Target, the tRNA-binding domain of the phenylalanine--tRNA ligase beta subunit from Sulfurimonas denitrificans: YEVPQKIVFGRVLECKKHPDADKLNICQVDIGVSTRQIVCGASNVRAGLDVVVATIGAVMPDGTIIKPVTLRGIESEGMICSAKEIGLADINSGIIEIDSSIGKYKIGEEVS

Starting design, an 82-residue minibinder: SEARERLKSAKEIELIVFKSVYSQVLRTLPENLEAVVQKLKDGMDPEDAAEEYQRIQENLARLLRKLARRIRRVIRQLKELN

A model of the two together, with the target as the first chain:
């Protein structure tokens, strides 16, 4: 069982408002092997941010399997994770913002 | 030994994530306090504001202690792998 470790470091390359949803952003996210379009509702998402991405096939702590979805006409191929979503902390601070000054990692490297 | 090095690398990556989240939780305090200031401007009773401040402090401290325990565990595991 290695596929559930499909949670990786990512980098938000581009982030723009969803045309039909005020709280959603359409993000282009580098996940190492490719760039994925991911729709994100967190208020802190922005271009240049290093993040934790659950890629297609990831099994979240609550048992949810990440699948491609369409959100108001826009395709999303992953999830940018909060600390709550990966079971680390029950906080309302949005998606995890990775601080690259703490240590070495590669975009696309698994977080597990 | 290669398996040991992979486990060390995995623990070092966990530490990056946990410390990033710890710092992020700390950074929410100014935003939470500013939200209370805005509620006072909007007419919140000052006694209610004092209670809200107390709740914010208690919640953040609880979260930081949980994160600190996880961080200490990972650090201990890294020492055991050396």
């Amino acid at each position: 069982y290695e596929v559930p470790q499909k949670i990786v470091f990512g980098r938000v390359l581009e982030c723009k408002k969803h045309p039909d949803a005020d709280k959603l952003n359409i993000c282009q996210v580098d996940i190492g092997v490719s760039t994925r379009q991911i729709v994100c509702g967190a208020s802190n998402v922005r271009a240049g941010l290093d993040v934790v991405v659950a890629t297609i096939g990831a099994v979240m702590p609550d048992g949810t399997i990440i699948k491609p979805v369409t959100l108001r006409g826009i395709e999303s191929e992953g999830m940018i994770c909060s600390a709550k979503e990966i079971g680390l902390a029950d906080i309302n601070s949005g998606i995890i913002e990775i601080d690259s000054s703490i240590g070495k990692y590669k975009i696309g490297e698994e977080v597990s | 030994s290669e398996a040991r090095e992979r486990l060390k690398s995995a623990k070092e990556i966990e530490l990056i994530v946990f410390k990033s989240v710890y710092s992020q939780v700390l950074r929410t305090l100014p935003e939470n306090l500013e939200a209370v200031v805005q509620k006072l401007k909007d007419g919140m009773d000052p006694e209610d504001a004092a209670e809200e401040y107390q709740r914010i402090q208690e919640n953040l401290a609880r979260l930081l202690r949980k994160l600190a325990r996880r961080i200490r565990r990972v650090i201990r595991q890294l020492k055991e792998l050396n």

The site consists mostly of target loops, which offer both hydrophobic side chains and exposed backbone. Binder helix 1 runs from target Phe9 and Val111 past the stretch from Ser93 to Asp99, while helix 2 lies against target Leu88 and Ile91. All structures and binding effects here are computed, not measured. Each mutant is compared with the template, the best design up to that point.

## S20D and Q24M

As a result of S20D and Q24M, predicted affinity decreases sharply. In the template, binder Ser20 rests against target Ile98 and hydrogen-bonds to the Asp99 backbone. One turn along helix 1, Gln24 bonds to the backbone of target Ser93, Ile95 and Glu97. The mutant cannot be placed reliably, so its contacts are unknown, and either change could be responsible.

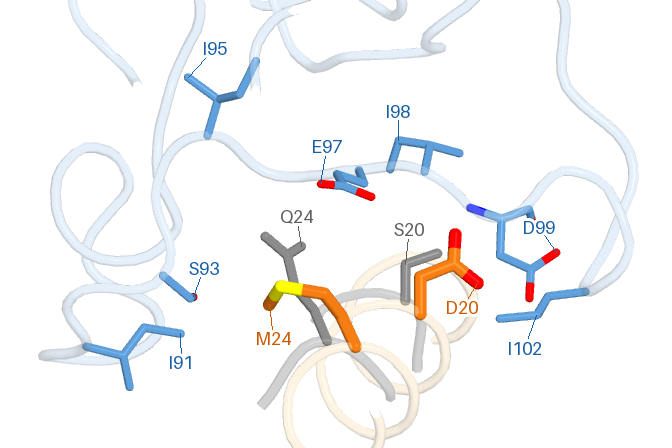
S20D and Q24M overlaid on the template's pose, with old side chains gray, new ones orange, and target residues, including Ser93, Glu97 and Asp99, blue. Dashes in these pictures mark polar contacts in a single prediction; the discussion ignores those that don't recur across predictions.

## S20W and Q24D

As a variant of the template, S20W with Q24D is predicted to be a far weaker binder. Again no dependable pose emerges. Tryptophan may be too large for the serine's place beside target Ile98, and aspartate, shorter than glutamine, lacks its hydrogen-bond donor. The pair does not separate these possibilities.

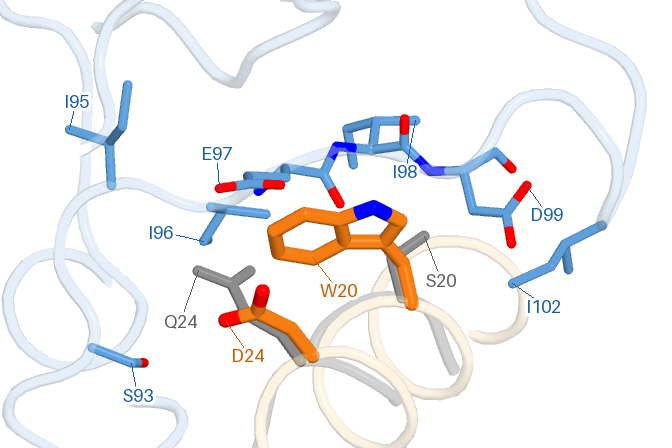
S20W and Q24D overlaid on the template's pose, near target Ile95, Glu97 and Ile98.

## R70V

Once R70V is introduced, the design becomes a weaker binder in the prediction. Arg70, on binder helix 2, reaches the backbone of target Gly87 and lies against Leu88, whereas valine makes no lasting contact. Binder Leu63 and Leu67 also lose their packing, and new hydrogen bonds from binder Thr28, Asn32 and Asn59 apparently fail to compensate. Valine is probably too short here.

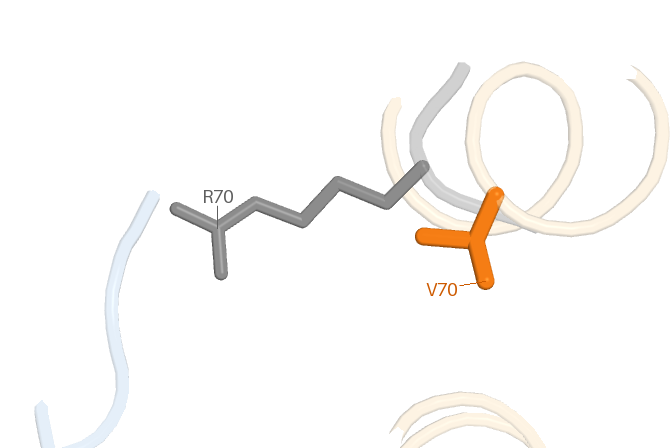
R70V, with the template overlaid on the new pose and no target residue near enough to draw.

## K79E

K79E leaves the modelled stability of the complex essentially unchanged. Position 79 is near the end of binder helix 2, where neither lysine nor glutamate steadily engages the target. That presumably explains why even a charge reversal is tolerated. The template keeps Lys79.

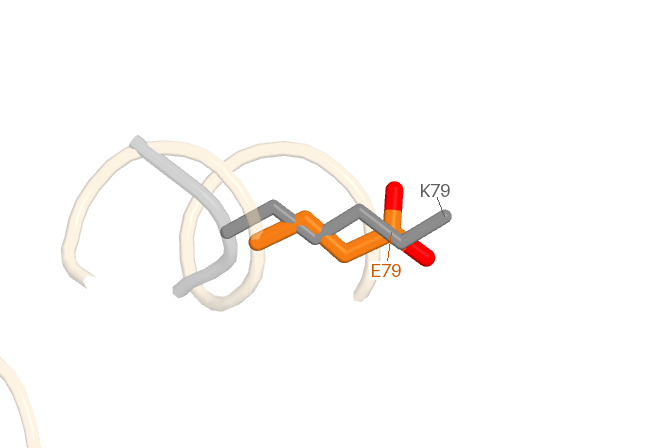
K79E, with no target residue close enough to show.

## R27K

In mutant R27K, predicted target binding is preserved. Arg27 on binder helix 1 only grazes target Glu97, and lysine, though still positive, has no persistent partner. Such a marginal contact seems cheap to lose, but the change is not kept.

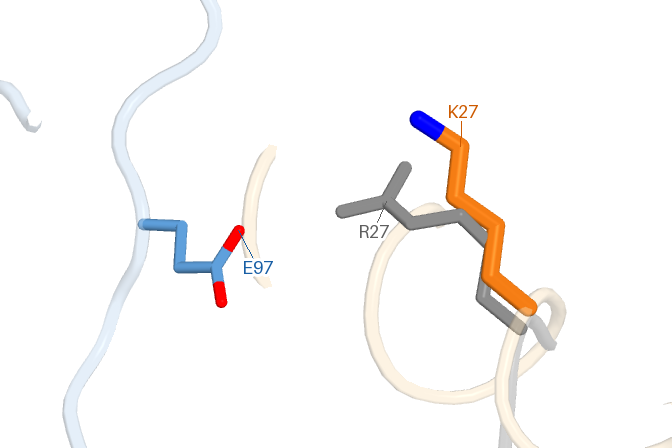
R27K beside target Glu97.

## T28S

With T28S, computed affinity holds. Thr28 on binder helix 1 touches target Ser93. Serine retains the hydroxyl but lacks the methyl group, and the contact fades, suggesting that this packing contributes little. Thr28 stays.

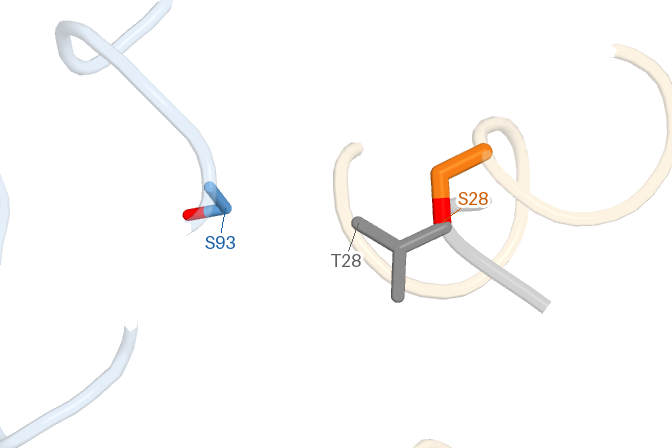
T28S beside target Ser93.

## L63M and L67F

The variant carrying L63M and L67F is expected to bind about as well as the template. On helix 2, Met63 covers target Ile91 as leucine does, and Phe67 extends its position's contact from target Leu88 to Ala89 as well. Meanwhile binder Val21 loses target Leu88. These hydrophobic swaps appear to redistribute packing without improving it, and neither is retained.

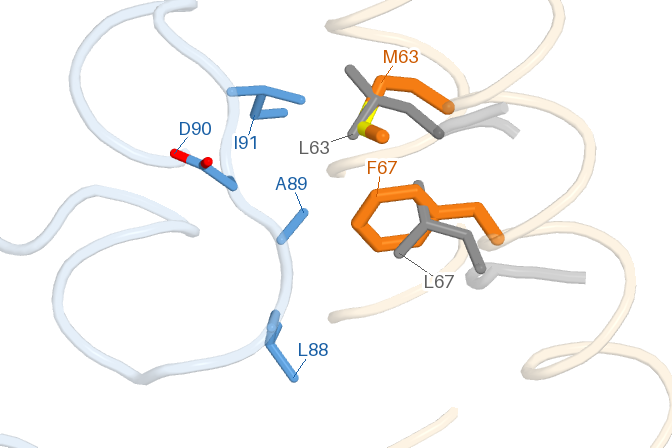
L63M and L67F along target Leu88 to Ile91.

## L60Y

Once L60Y is introduced, the design becomes a tighter predicted binder. Leu60 on binder helix 2 has no steady partner, but the longer tyrosine reaches target Ile91. Laying an aromatic ring against that hydrophobic side chain plausibly accounts for the gain. Elsewhere, binder Gln24 picks up target Ile96, while binder Val21 and Leu67 let go of target Leu88. This mutant becomes the template.

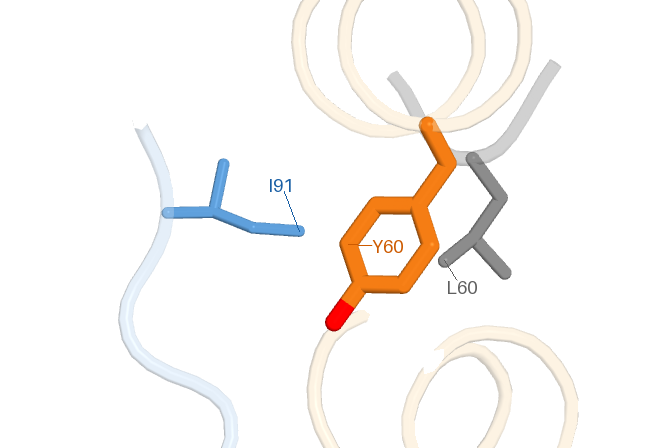
L60Y beside target Ile91.

## L63E

The computed outcome of L63E is a more stable complex. Binder Leu63 now sits against target Ala89 and Ile91. Glutamate keeps both contacts, also touches target Asp90 and hydrogen-bonds to its backbone. Binder Asn59 gains a bond to that backbone too, and binder Val21 and Leu67 recover target Leu88.

The likely lesson is that a long polar side chain can pack with its carbon atoms while its tip bonds to an exposed loop, something leucine and methionine are poorly equipped to do. Glu63 is carried forward.

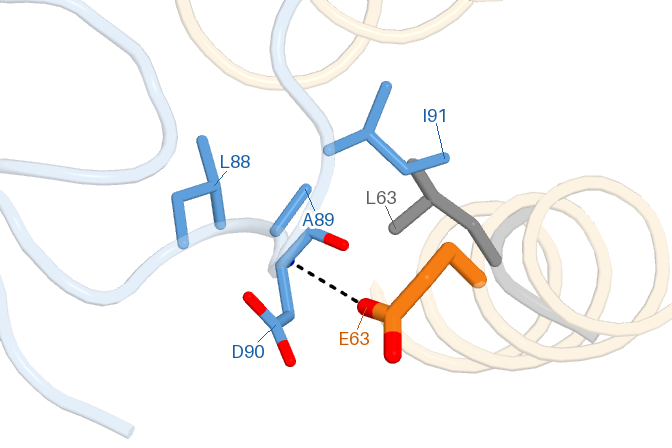
L63E with target Ala89, Asp90 and Ile91.

## S9R

In mutant S9R, modelled binding is maintained. Ser9, early in binder helix 1, makes no regular contact, whereas arginine forms a salt bridge with target Glu109 and a hydrogen bond to the Lys104 backbone. The cost of desolvating and ordering a flexible side chain may cancel their benefit. The template stays as it is.

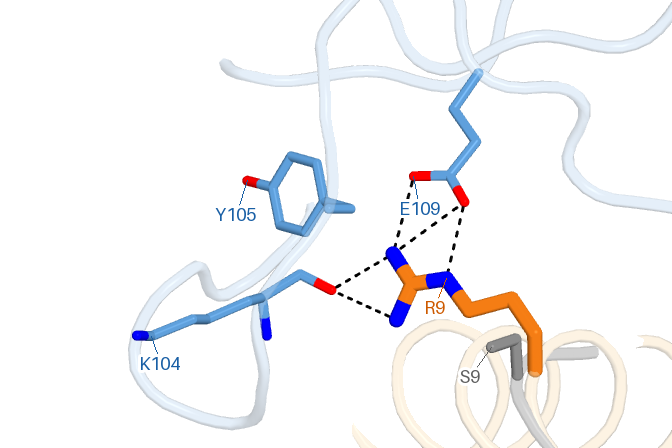
S9R with target Lys104, Tyr105 and Glu109.

## Y60W and R70F

After Y60W and R70F, predicted affinity holds steady. Binder Trp60 meets target Ile91 as tyrosine does. Binder Arg70 leans on target Tyr1 in this template, and phenylalanine touches both Tyr1 and Leu88. Set beside R70V, this suggests that reach matters more than charge at position 70, although the paired changes could mask each other. Neither is adopted.

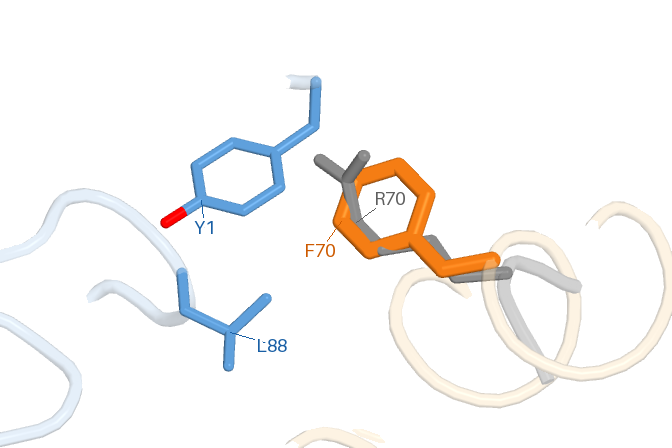
R70F with target Tyr1 and Leu88.

## L15R

As a variant of the template, L15R is computed to be an equally effective binder. Leu15 on helix 1 just brushes target Ile102, and arginine hydrogen-bonds to that residue's backbone. Binder Arg70 gains target Leu88, but binder Val17, Phe18 and Val21 lose target Val111, Tyr1 and Leu88, respectively. Gains and losses may balance, and Leu15 remains.

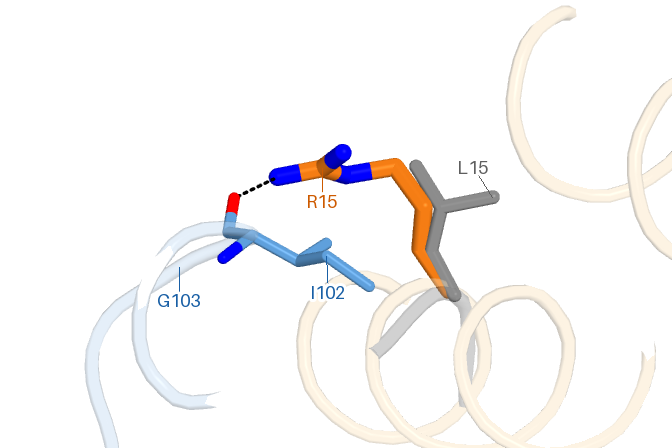
L15R near target Ile102 and Gly103.

## S9R and V25G

Once S9R and V25G are introduced, the design is predicted to bind more tightly. Binder Arg9 again engages target Lys104 and Glu109. Further along helix 1, Val25 presses on target Ile91, which glycine scarcely reaches. Binder Asn32 and Tyr60 gain hydrogen bonds to target Asn92, binder Gln24 shifts its packing from target Ile96 to Ser93, and binder Val17 loses target Val111.

Because S9R alone is neutral on the same template, V25G appears to make the difference, by itself or together with Arg9. Removing the valine side chain may let the target loop settle against both helices. Both changes enter the template.

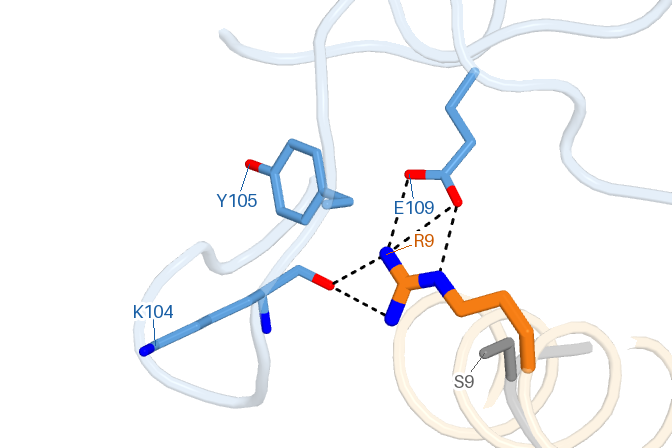
The S9R change of this pair, with target Lys104, Tyr105 and Glu109.

## S20D

S20D is predicted to destabilize the complex severely. Binder Ser20 still contacts target Ile98 and the Asp99 backbone in the template, but the mutant has no trustworthy pose. This time the change stands alone, so it is sufficient for the loss. Aspartate cannot donate a hydrogen bond as serine can, and its charge probably sits badly near target Glu97 and Asp99.

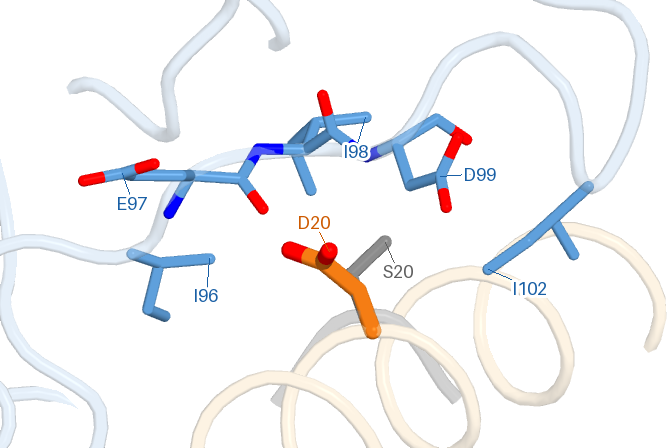
S20D overlaid on the template's pose, near target Glu97, Ile98 and Asp99.

## I16D and S20F

In the mutant with I16D and S20F, expected binding is greatly diminished. Ile16 on binder helix 1 lies against target Gly103 and Tyr105. Aspartate instead touches target Ile102 and bonds to the Asp99 backbone, close to that residue's negative charge. Binder Phe20 gives up the serine's hydrogen bond and rests on target Ile96 and Glu97.

The binder shifts: its Val17 trades target Phe9 for Ile96, and its Ile13 and Lys19 lose target Val111 and Ile102. Charge repulsion and excess bulk are both plausible causes.

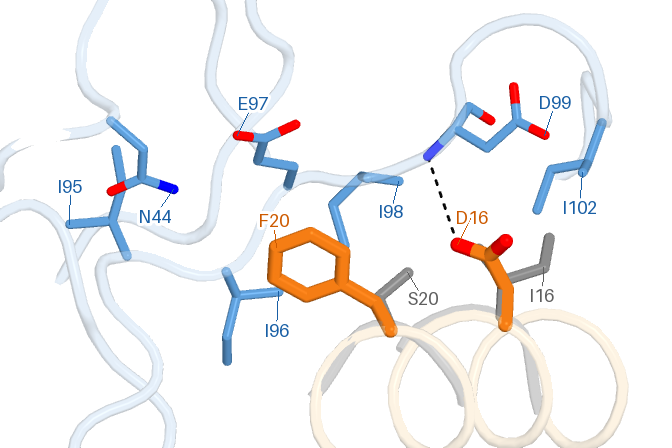
I16D and S20F near target Ile96, Glu97, Asp99 and Ile102, with the template overlaid on the new pose.

## Q24F

As a result of Q24F, modelled affinity decreases. Phenylalanine preserves the packing against target Ser93 and Glu97, but cannot reproduce the hydrogen bonds from binder Gln24 to the backbone of target Ser93, Ile95 and Glu97. The glutamine's value therefore seems to lie in its amide, which methionine and aspartate also lack.

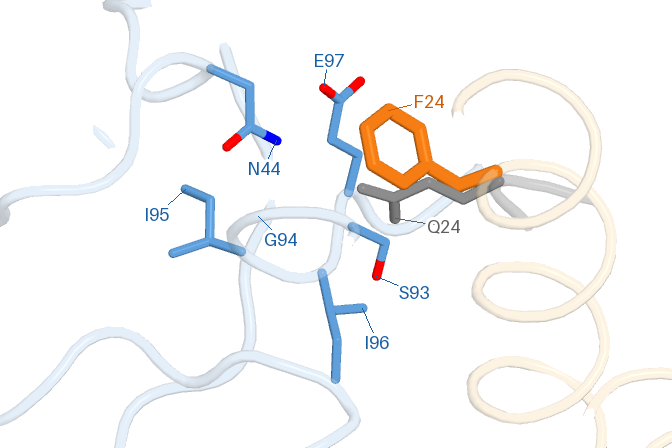
Q24F facing target Ser93, Ile95 and Glu97.

## F18R

Compared with the template, F18R is a much weaker predicted binder. Phe18 on helix 1 nestles against target Tyr1 and Leu88, while arginine finds no stable partner. The pose moves, and binder Val21, Asn32 and Arg70 lose contacts with target Leu88, Asn92 and Tyr1, respectively. The ring probably anchors the helix on a hydrophobic patch ill suited to a charge.

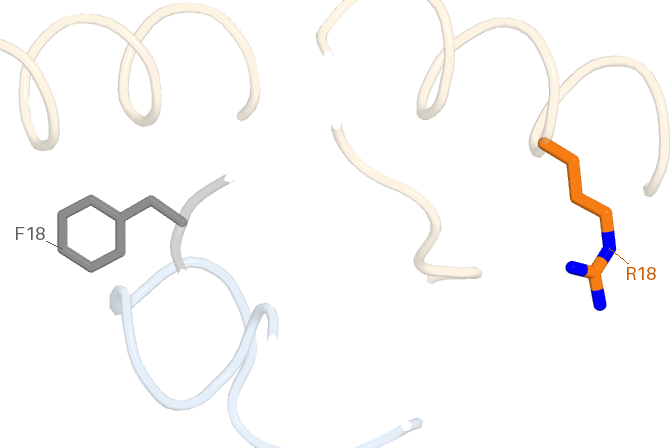
F18R, with the template overlaid on the new pose and no target residue within drawing range.

## I13V and I16M

Together, I13V and I16M leave the complex about as stable in the prediction. On binder helix 1, the smaller Val13 keeps target Phe9 and Val111 but drops Glu109. Binder Met16 keeps target Gly103 and Tyr105 and adds Lys104. Both positions remain hydrophobic, which may be what counts. Neither change is kept.

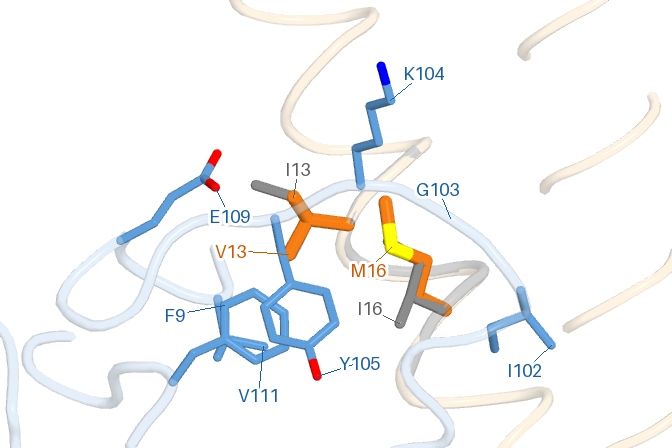
I13V and I16M with target Phe9, Gly103, Tyr105 and Val111.

## What the target wants

The best design carries S9R, V25G, L60Y and L63E. Its interface is modelled with confidence, and it is predicted to bind far better than the starting design.

Final sequence: SEARERLKRAKEIELIVFKSVYSQGLRTLPENLEAVVQKLKDGMDPEDAAEEYQRIQENYARELRKLARRIRRVIRQLKELN

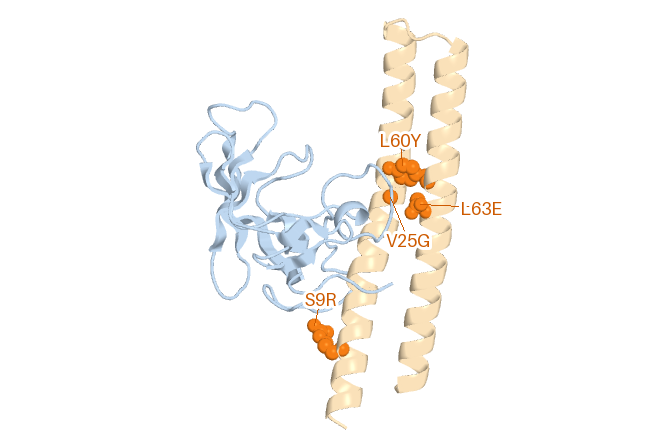
The whole final complex, with the target pale blue, the binder pale orange and side chains that differ from the start as orange spheres.

On binder helix 1, the predictions favor an aromatic Phe18 against target Tyr1 and Leu88, a small, uncharged Ser20 at the target Asp99 backbone, and the amide of Gln24 along the target backbone from Ser93 to Glu97. Hydrophobic side chains at binder positions 13, 16, 17 and 21 complete this face. Glycine is favored over valine at position 25, at least alongside Arg9.

On helix 2, they favor an aromatic residue at 60 over target Ile91, glutamate at 63 to bond with the target Asp90 backbone, and a side chain at 70 large enough to reach target Tyr1 or Leu88.

They disfavor aspartate at binder position 20, arginine at 18, loss of the amide at 24 and a short side chain at 70. Bulk at 20 and negative charge at 16 also look risky, though they appear only in paired changes. The single changes at peripheral positions 9, 15, 27, 28 and 79 make little predicted difference, even when they add a hydrogen bond or salt bridge. Overall, the predictions favor a binder that covers the hydrophobic side chains of these loops and meets their central backbone with well-fitted polar groups.